The target is the bacterial protein listed as dTDP-3-amino-3,4,6-trideoxy-alpha-D-glucopyranose.

Target sequence: MTDAAFTLIAPYYDELMHNVPYDFWVRYVHELIHRYRLSVHSILDLACGTGNVAMRLARMGYEVWGVDISAPMVAEARRKAQEAGLDIRYEVQDASQLQLPKRFDLALSLFDSLNYILSPEKLQETFQRVYAHLQSGGAFLFDVNTEYALREGLFDQDNLGSRRRLLYRWKSRYDEESKICTVEMEFWLRNAQGEVVQHFTEVHRQRAYSLDELKQMLLRAGFDYARPFHAYTLRPPNATTDRAFFVATKW

Starting minibinder sequence: DDFFDEFLSEINEEILEEFVEIFVEKLVKLFDDSGEPSSDALREFFFIMNFFRTLLRRYREEKK

Here is the predicted structure of the unmutated complex.
């Protein structure tokens, strides 16, 4: 059964598997839109990267604008939209200084993008800017890695026993005082003989924000309602929730 | 009722491990093509790997 099934889909296997994270997230966002009975025509994708979500939303018929602080990411997002014939407006901006000539029905910030804002003051400014760019009756949907996930090192992983060409070891360290999780991502690339020919480390820093802290920041920014979910569900978070998804609404 | 529970009923641990392997191989290709991947590419890889680890963790909890 498994061999026969893989034979039939093998030519498309990589393309199907590559799309699963983004398709899954768009479906979850769409479920939240439906659950809250949001009337959505225009969407702002904040920290849009190369536009994987923005493109999917545009194909569904939404008017989509994307913003990212990374000029190379936005350049690639524009290229992909042009080649696909999709009308998406992309801007290079810092979210804490967001300035667009439009208000939106929905704003998104996905893939723990907000955890990379290390300053609570900049995050508060970001929430204020998002609020200002929403229509009355609009909403802001975003996800975060929880304080539990960052404190407990839930990202720590390795494949050091693998025969793969790429070995990796990810270790995190959490500073209780600053609330910053530092993730050291070590990589080793081997040649065909199994010899390491490339070794480097990438360091990522994410700040933990408690769910209550985020809720209060959203309320201070002017949102009337802010509720977290245990991500990928419609259930409330619990003490061991690893990722939370927030819905915040503007009157 | 639960969107996530319906999704999990269609996948298993072996499929989730295959997702991980596909993205590891894509990262290898980026190393081959351009040397060190950009910080942006590594942020995407970080998210994707942790997304699949979350699914796998929750799959194992559902099977208890």
């Amino acid at each position: 059964m498994t061999d026969a099934a893989f034979t039939l889909i093998a030519p498309y296997y990589d393309e199907l598997m590559h799309n699963v994270p983004y398709d899954f997230w768009v479906r979850y966002v769409h479920e939240l839109i439906h659950r809250y009975r949001l009337s959505v025509h225009s969407i702002l994708d904040l920290a849009c990267g190369t536009g994987n979500v923005a493109m999917r939303l545009a194909r569904m018929g939404y008017e989509v604008w994307g913003v990212d602080i990374s000029a190379p990411m936005v350049a690639e997002a524009r290229r992909k939209a042009q080649e696909a014939g999709l009308d998406i407006r992309y801007e290079v901006q810092d979210a804490s200084q967001l300035q667009l000539p439009k208000r939106f029905d929905l704003a998104l910030s996905l893939f723990d993008s907000l955890n990379y804002i290390l300053s609570p003051e900049k995050l508060q400014e970001t929430f204020q800017r998002v609020y200002a760019h929403l229509q009355s009756g609009g909403a802001f949907l975003f996800d975060v890695n929880t304080e539990y996930a960052l404190r407990e090192g839930l990202f720590d992983q390795d494949n050091l026993g693998s025969r793969r060409r790429l070995l990796y070891r990810w270790k995190s360290r959490y500073d209780e005082e600053s609330k910053i999780c530092t993730v050291e991502m070590e990589f080793w690339l081997r040649n065909a003989q199994g010899e390491v020919v490339q070794h480097f480390t990438e360091v990522h820093r994410q700040r933990a924000y408690s769910l209550d802290e985020l809720k209060q920041m959203l309320l201070r920014a002017g949102f009337d309602y802010a509720r977290p979910f245990h991500a990928y569900t419609l259930r409330p978070p619990n003490a061991t929730t690893d990722r939370a998804f927030f819905v915040a609404t503007k009157w | 009722d639960d969107f996530f529970d319906e999704f999990l009923s269609e996948i298993n641990e072996e499929i989730l491990e295959e997702f991980v392997e596909i993205f590891v191989e894509k990262l290898v290709k980026l190393f081959d093509d351009s040397g060190e991947p950009s910080s942006d590419a590594l942020r995407e890889f970080f998210f994707i790997m942790n997304f699949f680890r979350t699914l796998l963790r929750r799959y194992r909890e559902e099977k208890k």

All structures and binding effects here are computed predictions, not measurements.

The starting binder is the first baseline, and the first design gives it D2Q/F3D/E25T/R58I. D2 has no steady partner, F3 lies against target F24, R27 and Y28, E25 pairs with target R164, and R58 bonds to target H230, A231 and D242. My guess is that these swaps weaken binding. The binder shifts, and of the new residues only I58 keeps a steady contact, with target Y232. Lost aromatic packing and lost salt bridges may both contribute.

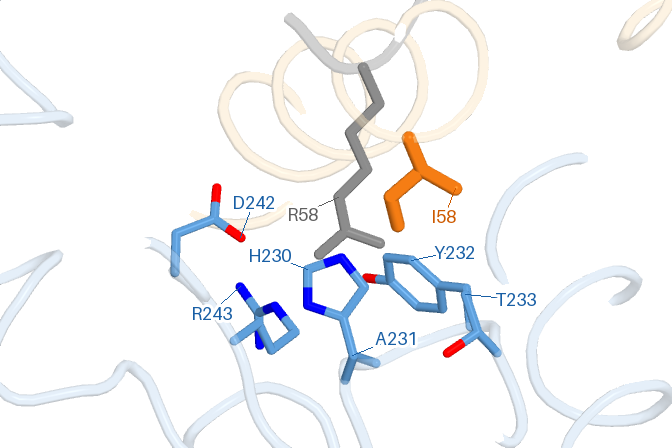
R58I near target H230, Y232 and D242, with the old side chain gray, the new one orange and target residues blue. Only one of the repeated predictions is pictured each time, with dashes for its possible hydrogen bonds; only those that persist from model to model count as bonds in the text.

F23Y/K26E/F31S/F45H alters the second and third helices. F23 touches target M17, H18 and P21, K26 touches target H18, F31 covers a patch around target L166, F187 and F200, and F45 meets target W170 and F187. Given these swaps, the binder will likely bind far worse. No reliable complex emerges, plausibly because so much nonpolar surface turns polar.

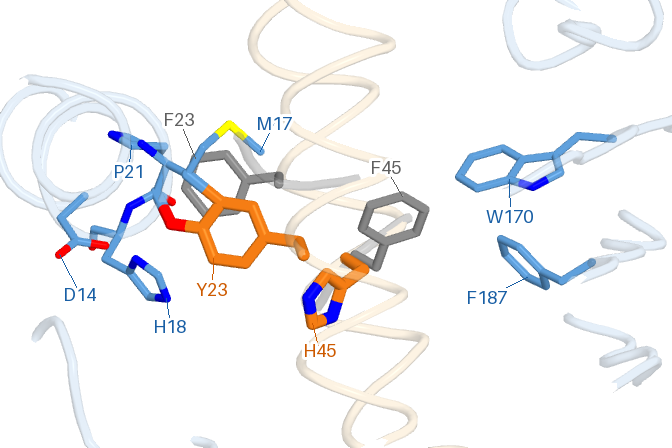
F23Y and F45H with target M17, H18, P21, W170 and F187.

L55Q replaces a third-helix leucine that has no steady target contact. It is expected to weaken binding greatly. Q55 only grazes target Y232, while binder F3, F19 and F23 lose touch with target Y28, V20 and P21, respectively. The local contacts do not explain so large an effect.

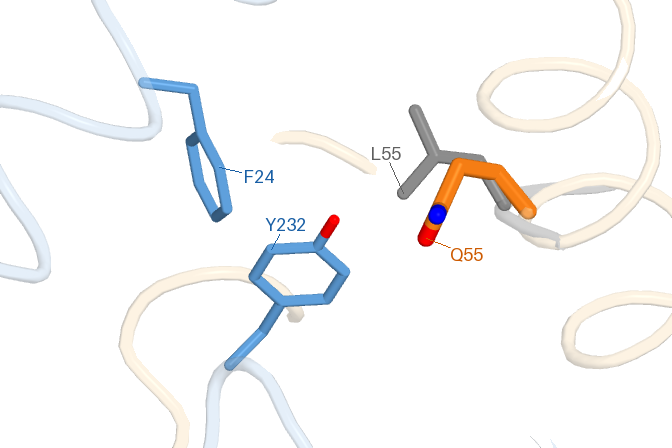
L55Q with target F24 and Y232.

P37R changes a loop proline that just brushes target F200. It is likely a setback. R37 rests against F200, but binder L27 and F31 both lose target F187. The rigid proline may help position the neighboring helix.

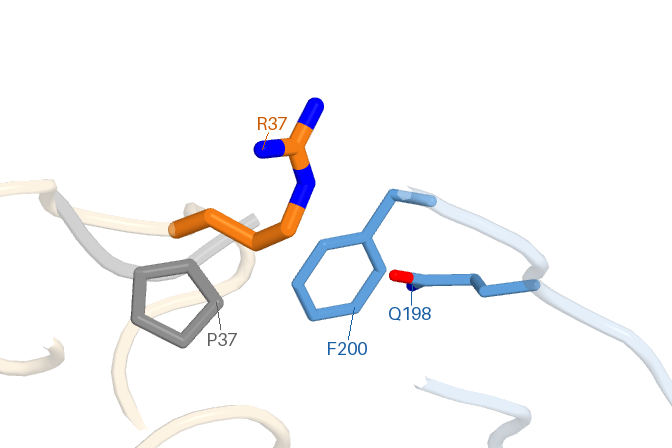
P37R with target Q198 and F200.

F4L changes a first-helix residue lying against target F24 and Y232. My prediction is that it strengthens binding, and it becomes the baseline. L4 sits against target Y232 and T233 and forms a backbone-to-backbone hydrogen bond with Y232. The smaller side chain may let the two main chains approach.

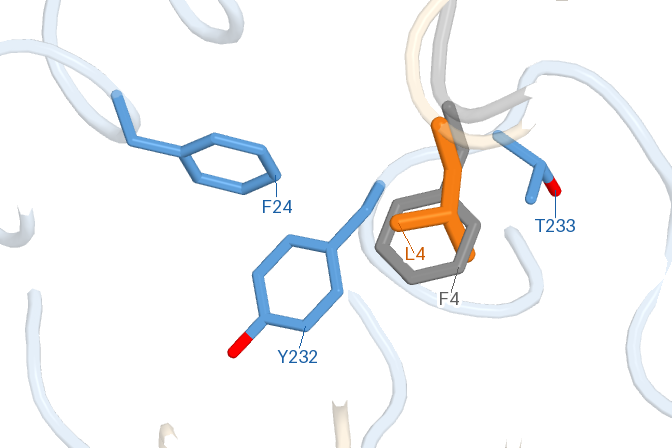
F4L with target F24, Y232 and T233.

E36L/R43Y replaces a loop glutamate touching target F200 and a third-helix arginine touching target Y116 and H204. If the binder is given this pair, it will likely bind far worse. The prediction finds no dependable placement. A rigid ring may fit poorly where the flexible arginine lies, though either swap could be responsible.

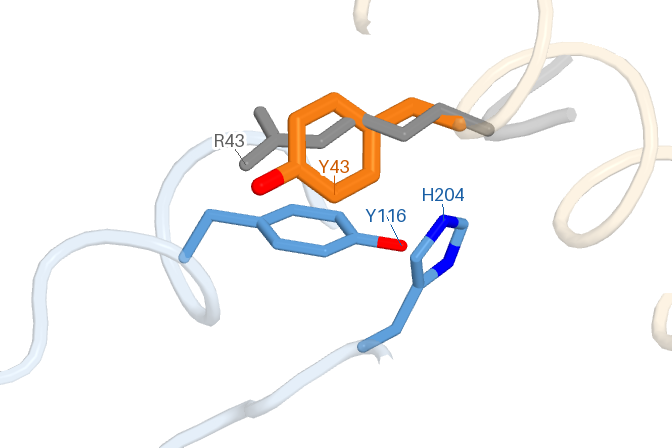
R43Y, laid onto the earlier design's pose, with target Y116 and H204.

K26A shortens a second-helix lysine that only skims target H18. It is expected to leave binding about as is, and the baseline keeps K26. A26 has no steady partner and binder I22 also loses H18, suggesting that these light contacts add little.

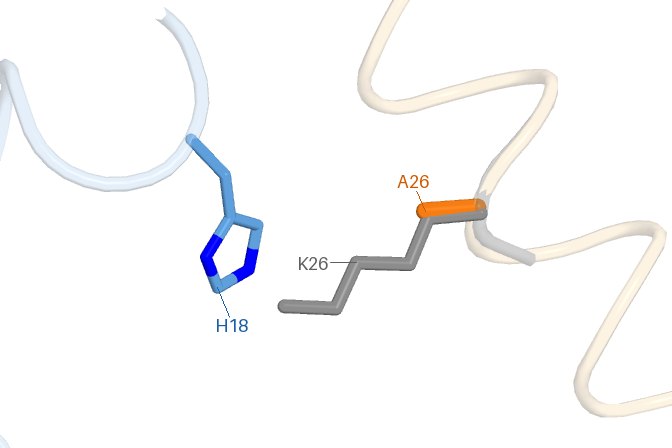
K26A with target H18.

F7L/F46Y changes two rings: F7 touches target F24, and F46 nestles among target F155, W170, V183 and M185. The pair is likely a setback. L7 retains F24, but Y46 loses F155, and binder L4 loses its backbone hydrogen bond. The added hydroxyl may suit this nonpolar pocket poorly, or position 7 may need its bulk.

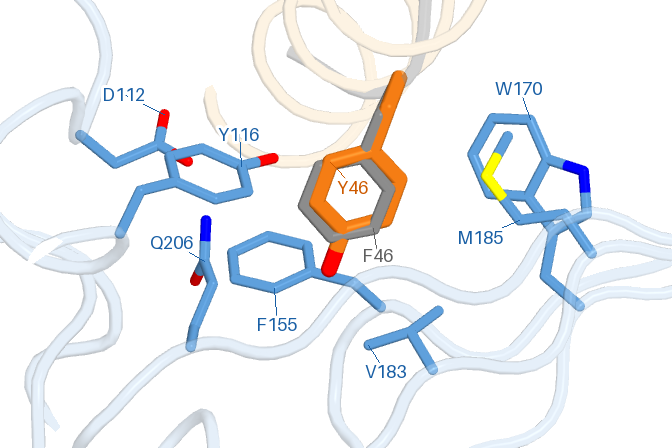
F46Y with target F155, W170, V183 and M185.

V28A/T54S trims V28, which touches target L166, and T54, which lies at the edge of target Y232 and D242. My guess is that this strengthens binding, and both swaps join the baseline. A28 meets target R165 and L166, S54 hydrogen-bonds to D242, and binder E25 gains a salt bridge with R165. Removing branched side chains may allow a closer fit, but neither swap can be credited alone.

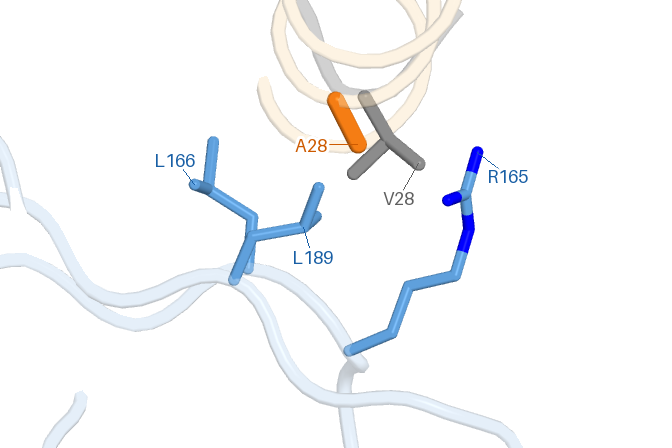
V28A with target R165, L166 and L189.

D32E/E36V alters D32, which forms a salt bridge with target R165, and E36, which rests on target F200. With these swaps, the binder will likely bind much as before, so the baseline stands. Both interactions persist, suggesting that the bridge tolerates a longer acid and that the F200 contact needs no charge.

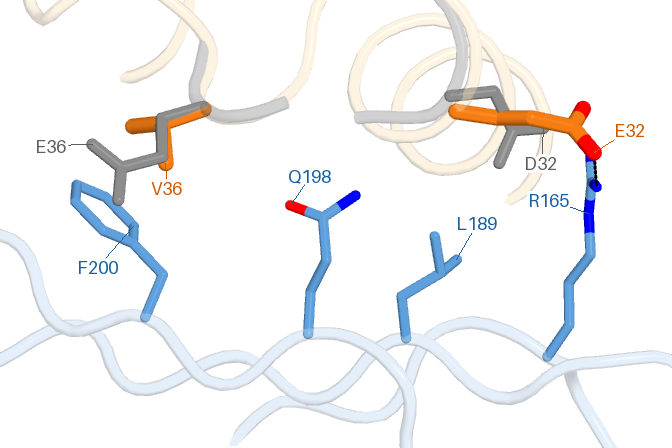
D32E and E36V with target R165, L189, Q198 and F200.

F7A removes a first-helix ring that now touches target V20 and F24. It is expected to weaken binding. A7 reaches only F24, and binder F23 loses target P21. Alanine is probably too small to cover this nonpolar patch.

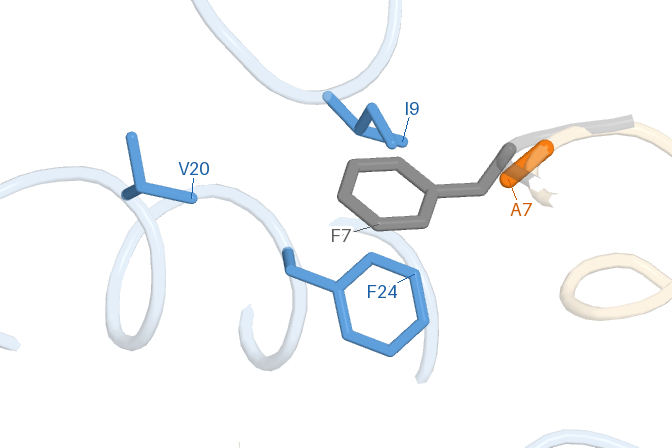
F7A with target I9, V20 and F24.

F19N/V24P changes the second helix, where F19 lies on target M17 and V20, and V24 on target L166 and Y168. It is likely a step backward. Binder N19 keeps only M17, and P24 only Y168. Asparagine offers less nonpolar surface and proline can distort a helix, so either may be at fault.

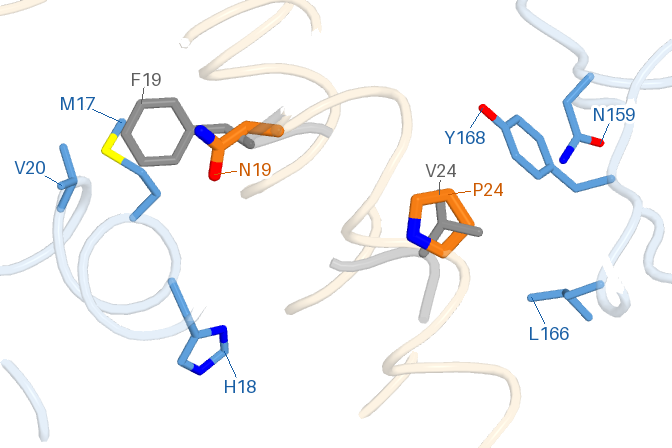
V24P and F19N with target M17, V20, L166 and Y168.

L27F/F31I/E36V/L42V reshapes the side facing the target's strands. L27 and F31 both touch target L166 and F187, F31 and E36 touch target F200, and L42 meets target F187, F200 and E202. I predict that the set strengthens binding, and it becomes the baseline. F27 and V36 keep the same partners. I31 trades F187 for target L189 and Q198, while V42 trades F200 for target M185 and H204. Redistributing nonpolar bulk may improve the fit, though no swap is tested alone.

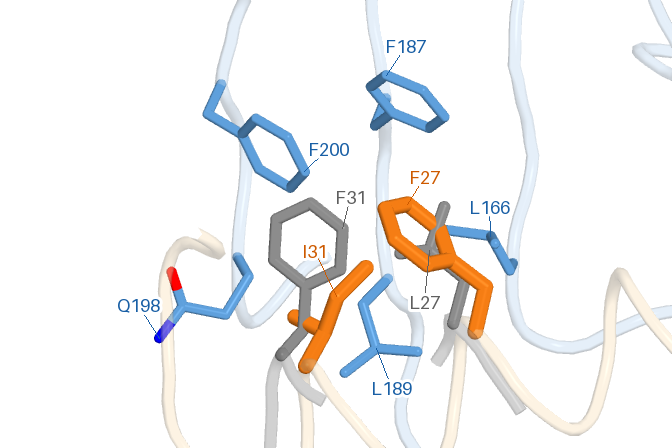
F31I and L27F with target L166, F187, L189, Q198 and F200.

I22A/S34N changes I22, which touches target Y13 and M17, and S34, which has no steady partner. If the binder is given both, it will likely bind about the same, and neither is kept. A22 retains M17 and N34 stays free, so the Y13 contact appears dispensable.

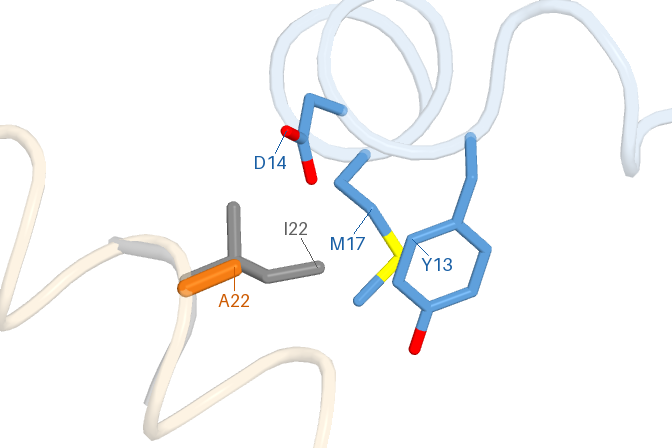
I22A with target Y13, D14 and M17.

L4G/E10Y/F19R/F45T spans all three helices. L4 lies against target Y232 and T233, E10 grazes target M1, F19 covers target M17 and V20, and F45 meets target W170 and F187. The set is expected to weaken binding. G4 keeps the backbone hydrogen bond but loses the packing, and Y10 finds no steady partner. R19 bonds to the backbone of M17 but loses V20, and T45 loses F187. Reduced nonpolar contact is a plausible cause.

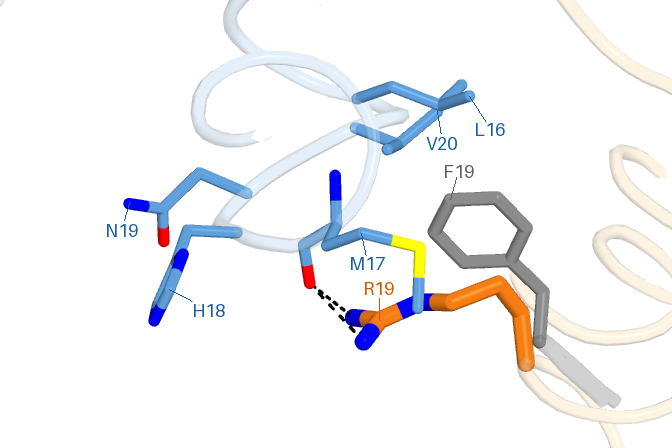
F19R with target M17, H18 and V20.

L4F/V36L/V42T/F47D alters L4 beside target Y232 and T233, V36 on target F200, V42 among target M185, F187, E202 and H204, and F47 against target W25 and F111. It is likely a severe setback. The binder can no longer be placed with confidence. Putting a charged aspartate against aromatic rings is one suspect, although the other swaps may contribute.

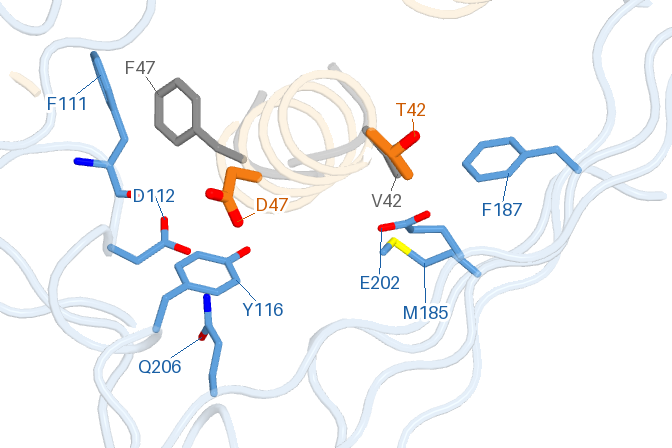
V42T and F47D, laid onto the earlier design's pose, with target F111, M185, F187 and E202.

V24E replaces the second-helix valine lying on target L166 and Y168. My guess is that it weakens binding sharply. E24 leaves both to hydrogen-bond with target N19, and binder A28 and I31 also lose L166. A charge probably cannot settle on this nonpolar patch and disturbs the packing nearby.

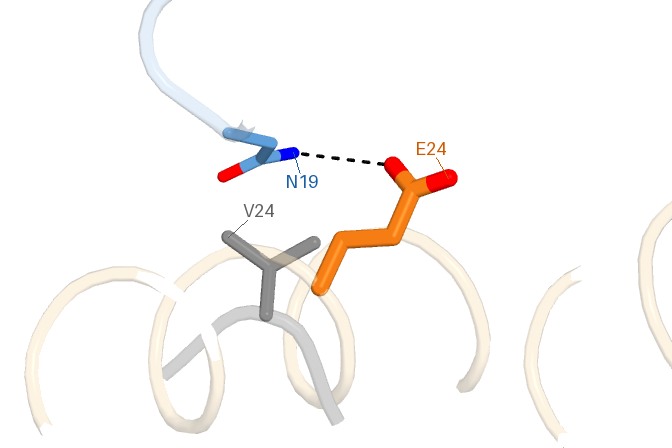
V24E with target N19, the old binder laid onto the new pose.

The best design overall carries F4L/L27F/V28A/F31I/E36V/L42V/T54S. It is predicted to bind far better than the starting binder, and its interface is modelled with confidence.

Final sequence: DDFLDEFLSEINEEILEEFVEIFVEKFAKLIDDSGVPSSDAVREFFFIMNFFRSLLRRYREEKK

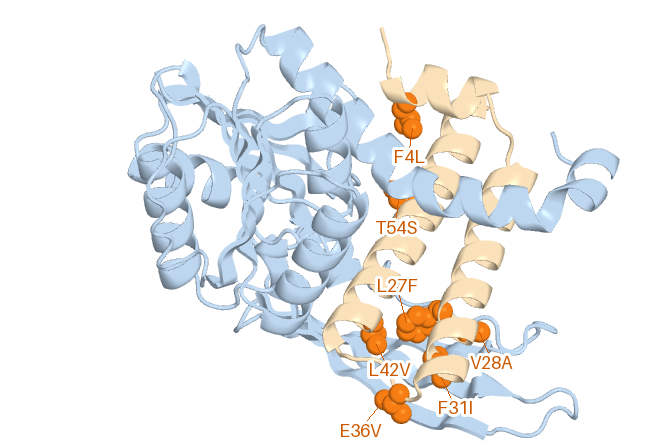
The whole final complex, with the target pale blue, the binder pale orange and side chains that differ from the start as orange spheres.

The predictions favor a broad nonpolar interface built from all three binder helices. On the first, they favor leucine at position 4 beside target Y232, with the rings of F3 and F7 over target F24. On the second, F19 and F23 cover the target stretch from M17 to P21, while V24, F27, a small A28 and I31 gather around target L166. On the third, V42, F45 and F46 face target W170, M185 and F187, and F47 meets target W25 and F111. Many of these preferences rest on grouped swaps, so their individual weights are uncertain.

The favored design also matches polar partners, with binder E25 and D32 at target R165, and binder S54 and R58 at target D242. Binder positions 22, 26 and 34 appear tolerant of the swaps tried. The predictions disfavor charged or polar residues on the nonpolar patches, notably glutamate at binder position 24, as well as alanine at 7, arginine in place of P37 and glutamine in place of L55.